# A minibinder on the helical face of a head completion/stabilization protein

The target was a head completion/stabilization protein, or possibly one domain of it: MLLNAPVTNSEVPNPDPERPNVSITDLLGTVRLDQSKGEPLLTEKILLAMDIINDQVLLLKIETETQIRKYKRAVCYEAAALISEENLDFDTTTNGQSRGENQQEKAQSLRRIVNHTIADLTNRKRNRVKLV

The starting design was a 92-residue minibinder: SRTLAEMGFEPDEEDVAFILEIAEGDEKYWSLSQYALYARVLALARANDEDFAEQVAEAYREYARKQGMSEENTDFYAELIRNFIEDEIADQ

This is the structural model for those sequences.
């Protein structure tokens, strides 16, 4: 049971000690993932995602509750994108879409949210829809 | 560029219907980022409307099913849209 584990069962330490940790619970609450994914895979992708996101917010201090929430979500979306890319499998489906193309599209959608979240977090220019 | 509020436009019931119509029928607006942008504009006008995120996600589910999307993918994208809208509302 969880009481005998030498490390917390869901929390992944941030490689940068000044940044928030991100848990497997955070990831599973942010995106719908196949329940068959094991903890080692999820931990690995969260670690990779934290490295990726940390490079994009290198000089930004993550201090407020809103900043922390956005940071964790950016990490979780990036981790999910990495998981989707690892699951690439080129099969033709009934609707003419392959599963590999489907996973690539999911990864792209997740990364668009990552880019949006990072832009919002850093106040960078973002795409906007013009109605007039 | 500027937000709609910064340009003096205030969203109304027609704007909300437009975002739901995009979710139901216009492939140009099927992109998650375009749904999220429209939802952000409307969320700023409707602050703390928990039903709004659910309405948009459900409109997306109906649209995705009409397009033949699998239930797994439909659930994935609809929950992504719902969570994004709720985040934008909470961060206002």
């Amino acid at each position: 049971m969880l009481l005998n584990a030498p490390v917390t069962n869901s929390e992944v330490p941030n490689p940068d000690p000044e940044r928030p940790n991100v848990s497997i619970t955070d990831l599973l609450g942010t995106v719908r993932l196949d329940q068959s994914k094991g903890e080692p895979l999820l931990t690995e992708k969260i670690l990779l995602a934290m490295d990726i996101i940390n490079d994009q917010v290198l000089l930004l201090k993550i201090e407020t509750e809103t900043q922390i929430r956005k940071y964790k979500r950016a990490v979780c979306y990036e981790a999910a994108a990495l998981i989707s890319e690892e699951n690439l499998d080129f099969d033709t489906t009934t609707n003419g879409q392959s599963r590999g193309e489907n996973q690539q599209e999911k990864a792209q959608s997740l990364r668009r949210i990552v880019n949006h979240t990072i832009a919002d977090l850093t106040n960078r220019k973002r795409n906007r829809v013009k109605l007039v | 560029s500027r937000t709609l509020a910064e340009m003096g436009f205030e969203p109304d019931e027609e704007d909300v219907a437009f975002i739901l119509e995009i979710a139901e029928g216009d492939e140009k607006y099927w992109s998650l980022s375009q749904y999220a942008l429209y939802a952000r504009v409307l969320a700023l006008a409707r602050a703390n409307d928990e039903d709004f995120a659910e309405q948009v996600a459900e409109a997306y589910r109906e649209y995705a099913r009409k397009q033949g999307m699998s239930e797994e993918n439909t659930d994935f994208y609809a929950e992504l849209i719902r969570n994004f809208i709720e985040d934008e509302i909470a961060d206002q």

The site was largely helical, mixing the target's basic R69, K70, R73 and K106 with nonpolar L110 and I113 and the rings of Y77 and H116. The starting binder met it mainly through helix 4, which presented hydrophobic F76, L80 and F84 among polar and acidic neighbors.

All structures and binding outcomes described here were computational predictions, and none was measured. Each variant was made from, and compared with, the incumbent, meaning the best design up to that point.

## Helix 2 and the middle of helix 4

The first mutation, R40W in binder helix 2, was computed to be neutral and was not kept. R40 had lain near target R126, a potentially repulsive pairing, whereas the tryptophan found no lasting partner. The binder shifted, and its N73 lost a hydrogen bond to target N102, which may have offset any electrostatic relief.

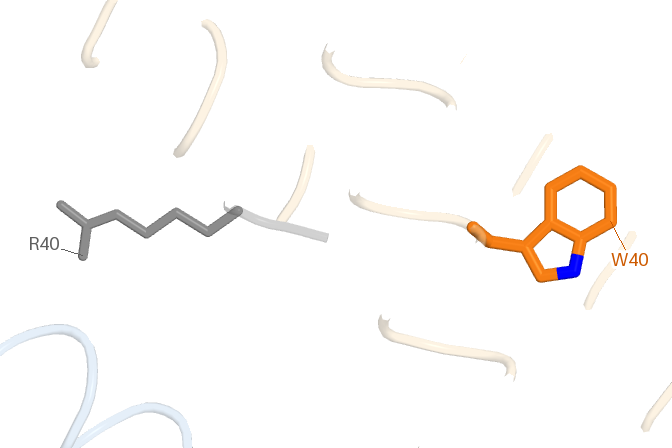
R40W, with the old binder laid onto the new pose, the old side chain gray and the new one orange; target residues, blue in the close-ups, are too distant to appear here. In every panel, a dashed line is a polar contact in that particular model; the discussion ignores those that don't recur across predictions.

Y77L, in binder helix 4, underperformed in silico. The binder's tyrosine had only grazed target E105, K106 and S109, yet with leucine the complex could not be modelled reliably. Such light contacts did not readily explain the loss.

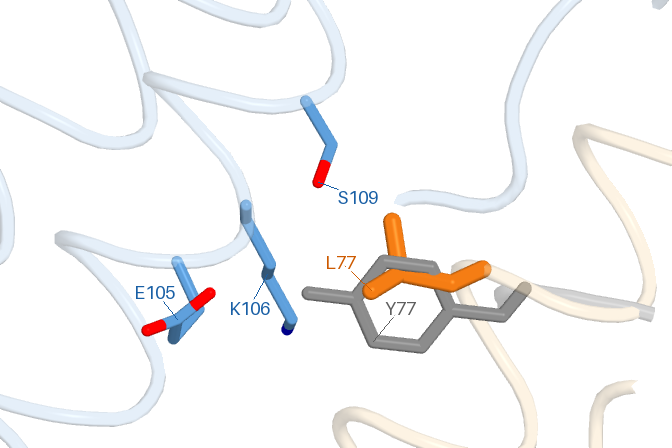
Binder mutation Y77L beside target E105, K106 and S109.

The neighboring mutation F76I was inferior by the score. F76 had rested against target K106 and L110, and the isoleucine variant had no well-defined placement. A flat ring can cover both a leucine and the hydrocarbon stem of a lysine, a span that the shorter, β-branched isoleucine probably could not match.

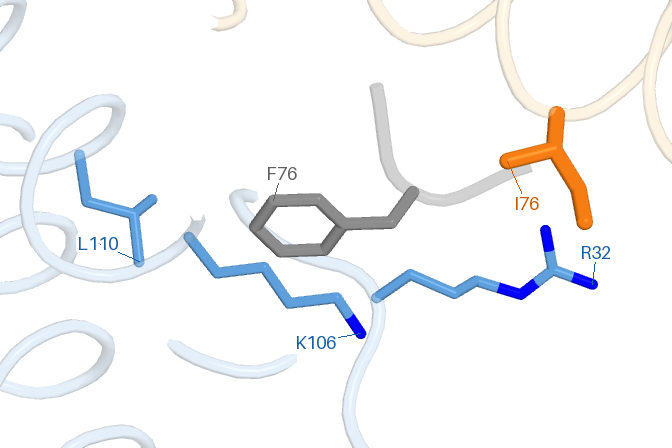
F76I laid onto the earlier design's pose, with target R32, K106 and L110.

Farther along helix 4, N83L was computed to be unfavorable. The asparagine had formed a hydrogen bond with the backbone of target T30. Leucine is similar in size but has no polar side-chain atoms, which may be why the docking became uncertain. The starting design remained the incumbent.

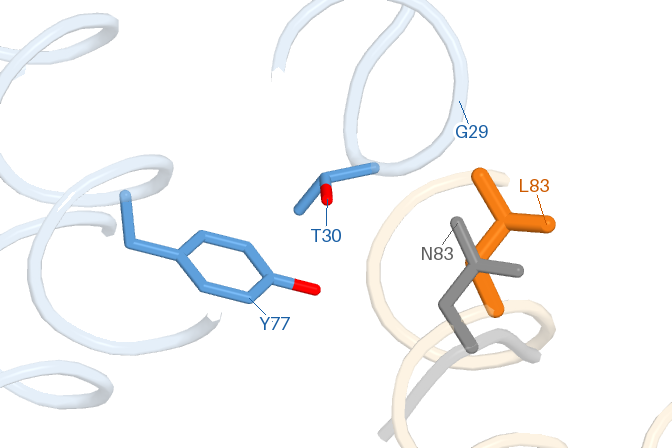
N83L with target G29, T30 and Y77.

## The polar end of helix 4 and the N-terminal loop

D87N outperformed the starting design in silico and became the incumbent. The aspartate had lain against target R73 and formed a salt bridge with it; asparagine preserved the contact without the charge. The binder also shifted, bringing its R40 against target H116. That salt bridge was apparently dispensable, and the gain may have come from the altered seating.

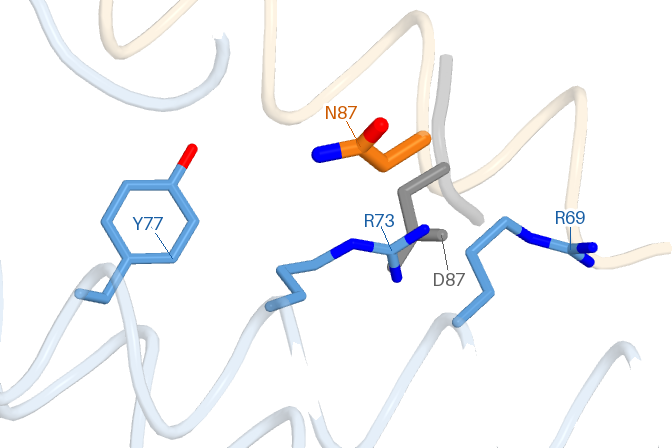
D87N with target R69, R73 and Y77.

R2D, in the binder's N-terminal loop, was level with the incumbent by the score and was not carried forward. Although the pose moved, neither residue engaged the target persistently, consistent with a position whose charge mattered little to recognition.

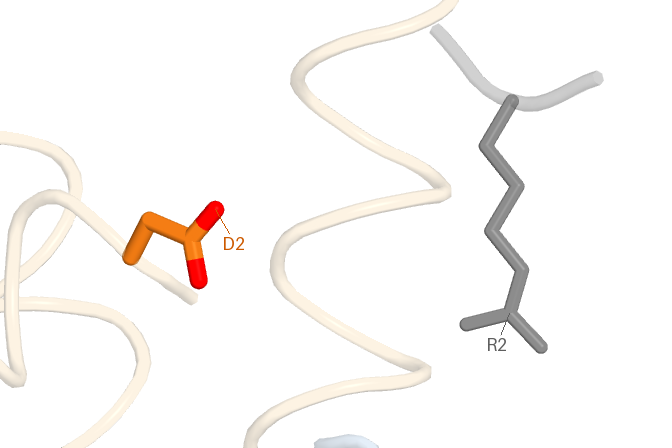
R2D, with the old binder laid onto the new pose and no target residue near enough to draw.

## Aromatic and acidic positions of helix 4

The F76Y variant was computed to be strongly unfavorable. The phenylalanine's fit against target K106 and L110 gave way to a complex with no dependable geometry. Tyrosine adds only a hydroxyl, so a plausible inference was that this patch lacked either room or a hydrogen-bonding partner for it. Taken with F76I, the result suggested a need for both ring shape and a nonpolar tip.

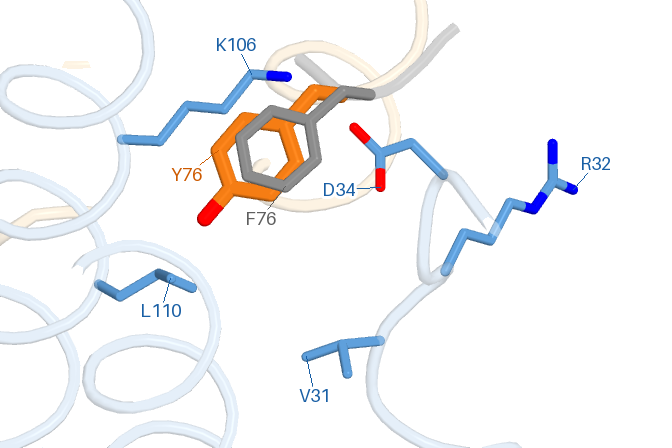
F76Y among target V31, R32, D34, K106 and L110.

Near the binder's C terminus, D91A underperformed by a wide margin in silico. D91 had formed salt bridges with target R69 and R73 and leaned on K70, although it also lay near the target's acidic D120. Alanine could offer no ion pairing, and the variant could not be placed with confidence. Attraction to the arginines seemed to outweigh the nearby repulsion.

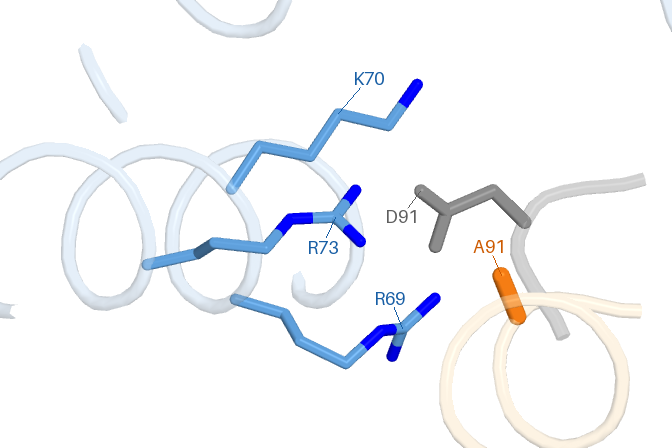
D91A with target R69, K70 and R73.

D91N, at the same position, was inferior to the incumbent by the score. Asparagine retained the aspartate's approximate shape but not the charge that paired with target R69 and R73, and the binding mode was again unresolved. The same acid-to-amide exchange thus had opposite effects at binder positions 87 and 91, about one helical turn apart.

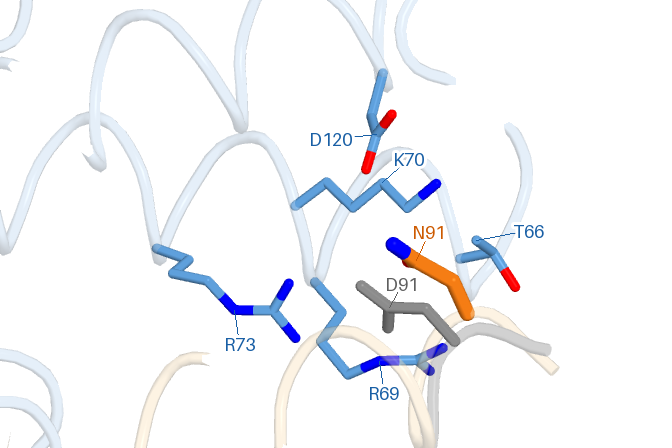
D91N laid onto the earlier design's pose, with target T66, R69, K70, R73 and D120.

Toward the other end of the helix, D75W was computed to be highly unfavorable. D75 had merely brushed target R32, and no credible pose emerged with tryptophan. The bulky indole may have crowded the rim, or a longer-range attraction to the arginine may have been lost, but the contacts did not settle the cause.

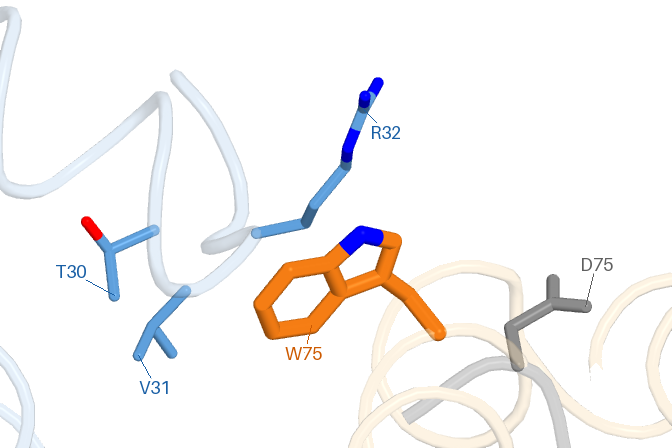
D75W with target T30, V31 and R32.

## The surface of helix 2

L32E was far superior by the score and joined D87N in a new incumbent. The leucine had sat against target S109, whereas the glutamate held no stable contact, and the binder adopted a different pose. Exchanging a hydrophobic residue for one that prefers water may have disfavored the earlier arrangement, making the benefit indirect.

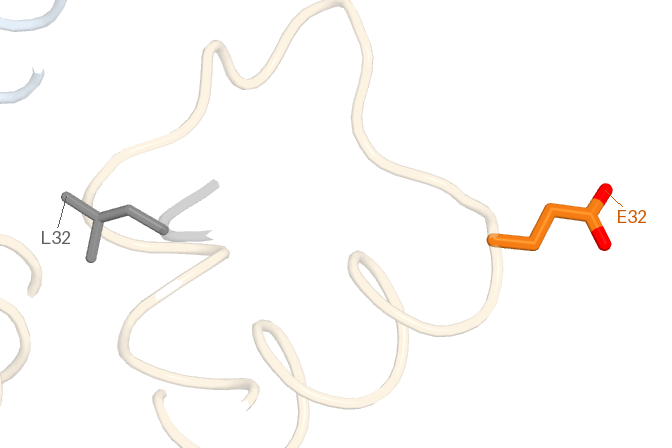
L32E, with the old binder laid onto the new pose and no target residue within drawing range.

One turn along, Y35R greatly outperformed that incumbent in silico and was retained. Neither tyrosine nor arginine made sustained contact with the target, but the binder shifted and its helix 1 gained new interactions. Binder F18 settled against target H116, while E21 and I22 made backbone hydrogen bonds to target R112 and S109, respectively. In exchange, binder E24 gave up its hydrogen bond and packing with target S109, and binder E79 left target V31. The new seating of helix 1 probably accounted for the gain, though how the arginine promoted it was unclear.

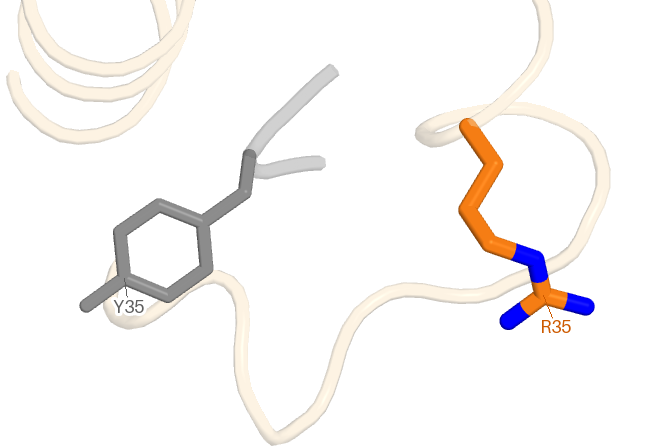
Y35R, with the old binder laid onto the new pose and the target too distant to show.

## Where helices 1 and 4 met the target

E72D, in binder helix 4, was markedly inferior by the score. The glutamate had only skimmed target K106; the shorter aspartate formed a salt bridge with it but also approached the target's acidic D34. As the pose shifted, binder F18 left target H116, and the backbone bonds from E21 to target R112 and from I22 to target S109 disappeared. Binder E24 engaged S109 and R112 instead. The added ion pairs apparently could not compensate for the repulsion and the displacement of helix 1.

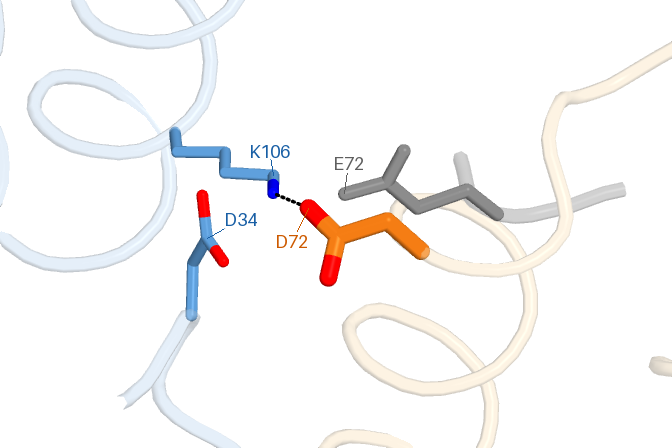
E72D with target D34 and K106.

F76Y, now made in the incumbent carrying L32E and Y35R, underperformed severely in silico. Phenylalanine had still covered target K106 and L110, and tyrosine once more left the binder without a trustworthy placement. The hydroxyl was therefore poorly tolerated in both backgrounds.

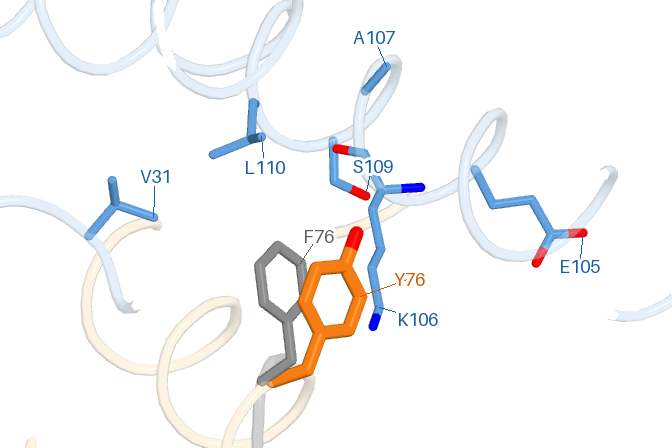
F76Y laid onto the earlier design's pose, with target V31, E105, K106, A107, S109 and L110.

In helix 1, I22L was computed to be about neutral, and the incumbent stood. Leucine kept the backbone hydrogen bond to target S109 and the contact with I113, but lay against R112 instead of hydrogen bonding to it. Elsewhere, binder E88 gained a hydrogen bond to target H116, binder Y77 and L80 lost some packing, and binder D91 neared target D120. These changes appeared to cancel.

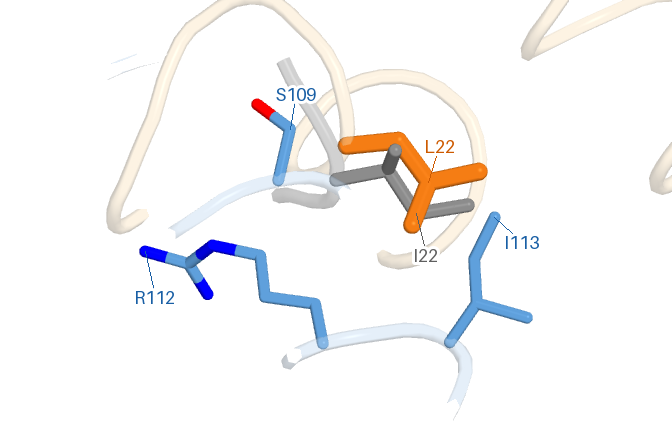
I22L with target S109, R112 and I113.

The helix 4 mutation E88T was far inferior by the score. E88 had touched target H116 only lightly, and threonine had no consistent partner. The binder shifted much as it had with E72D, losing the same F18, E21 and I22 interactions while its E24 turned to target S109 and R112. The size of the loss seemed to reflect this rearrangement more than the local contact.

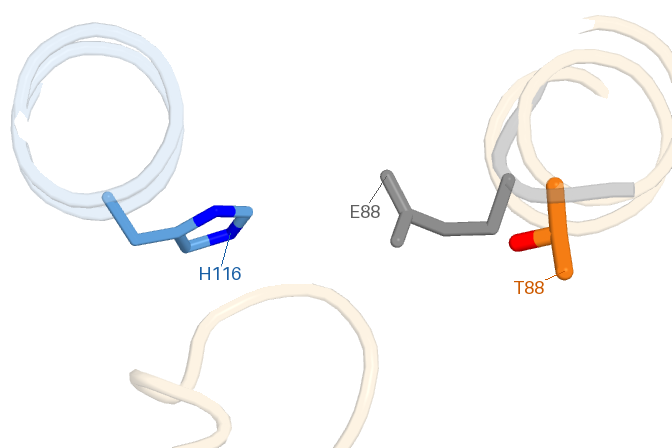
E88T with target H116.

## What the target asked of a binder

The best design overall carried L32E, Y35R and D87N: SRTLAEMGFEPDEEDVAFILEIAEGDEKYWSESQRALYARVLALARANDEDFAEQVAEAYREYARKQGMSEENTDFYAELIRNFIENEIADQ

It far outperformed the starting design in silico, and its interface was predicted with confidence.

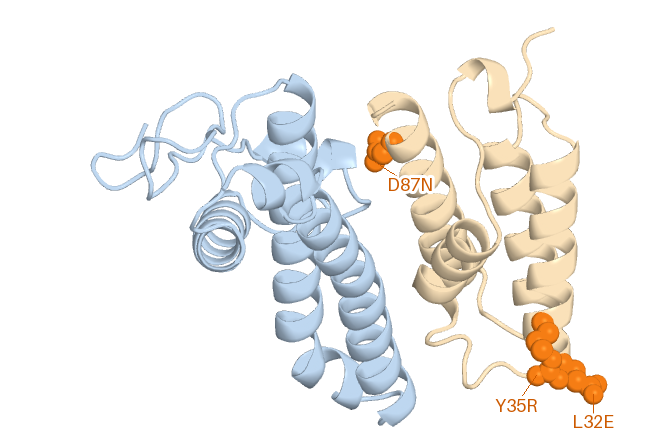
The whole final complex, with the target pale blue, the binder pale orange and the side chains that differ from the start as orange spheres.

The predictions favored a hydrophobic stripe on binder helix 4, with F76, L80 and F84 covering target K106, L110, I113 and H116. Position 76 preferred phenylalanine to isoleucine or tyrosine, and binder position 77, beside target S109, preferred tyrosine to leucine. Polar anchors flanked the stripe: binder N73 hydrogen bonded to target N102 and K106, and a carboxylate at 91 paired with target R69 and R73. Asparagine was favored at binder positions 83 and 87, although both were tested only in the starting design.

The models also favored seating helix 1 alongside, with F18 on target H116, isoleucine or leucine at 22 on target I113, and backbone hydrogen bonds to target S109 and R112. Binder E32 and R35 appeared to support this arrangement without steady contacts of their own. The changes to avoid, by these predictions, were altering the ring at 76, neutralizing 91, placing tryptophan at 75, and replacing the glutamates at 72 and 88 with shorter side chains.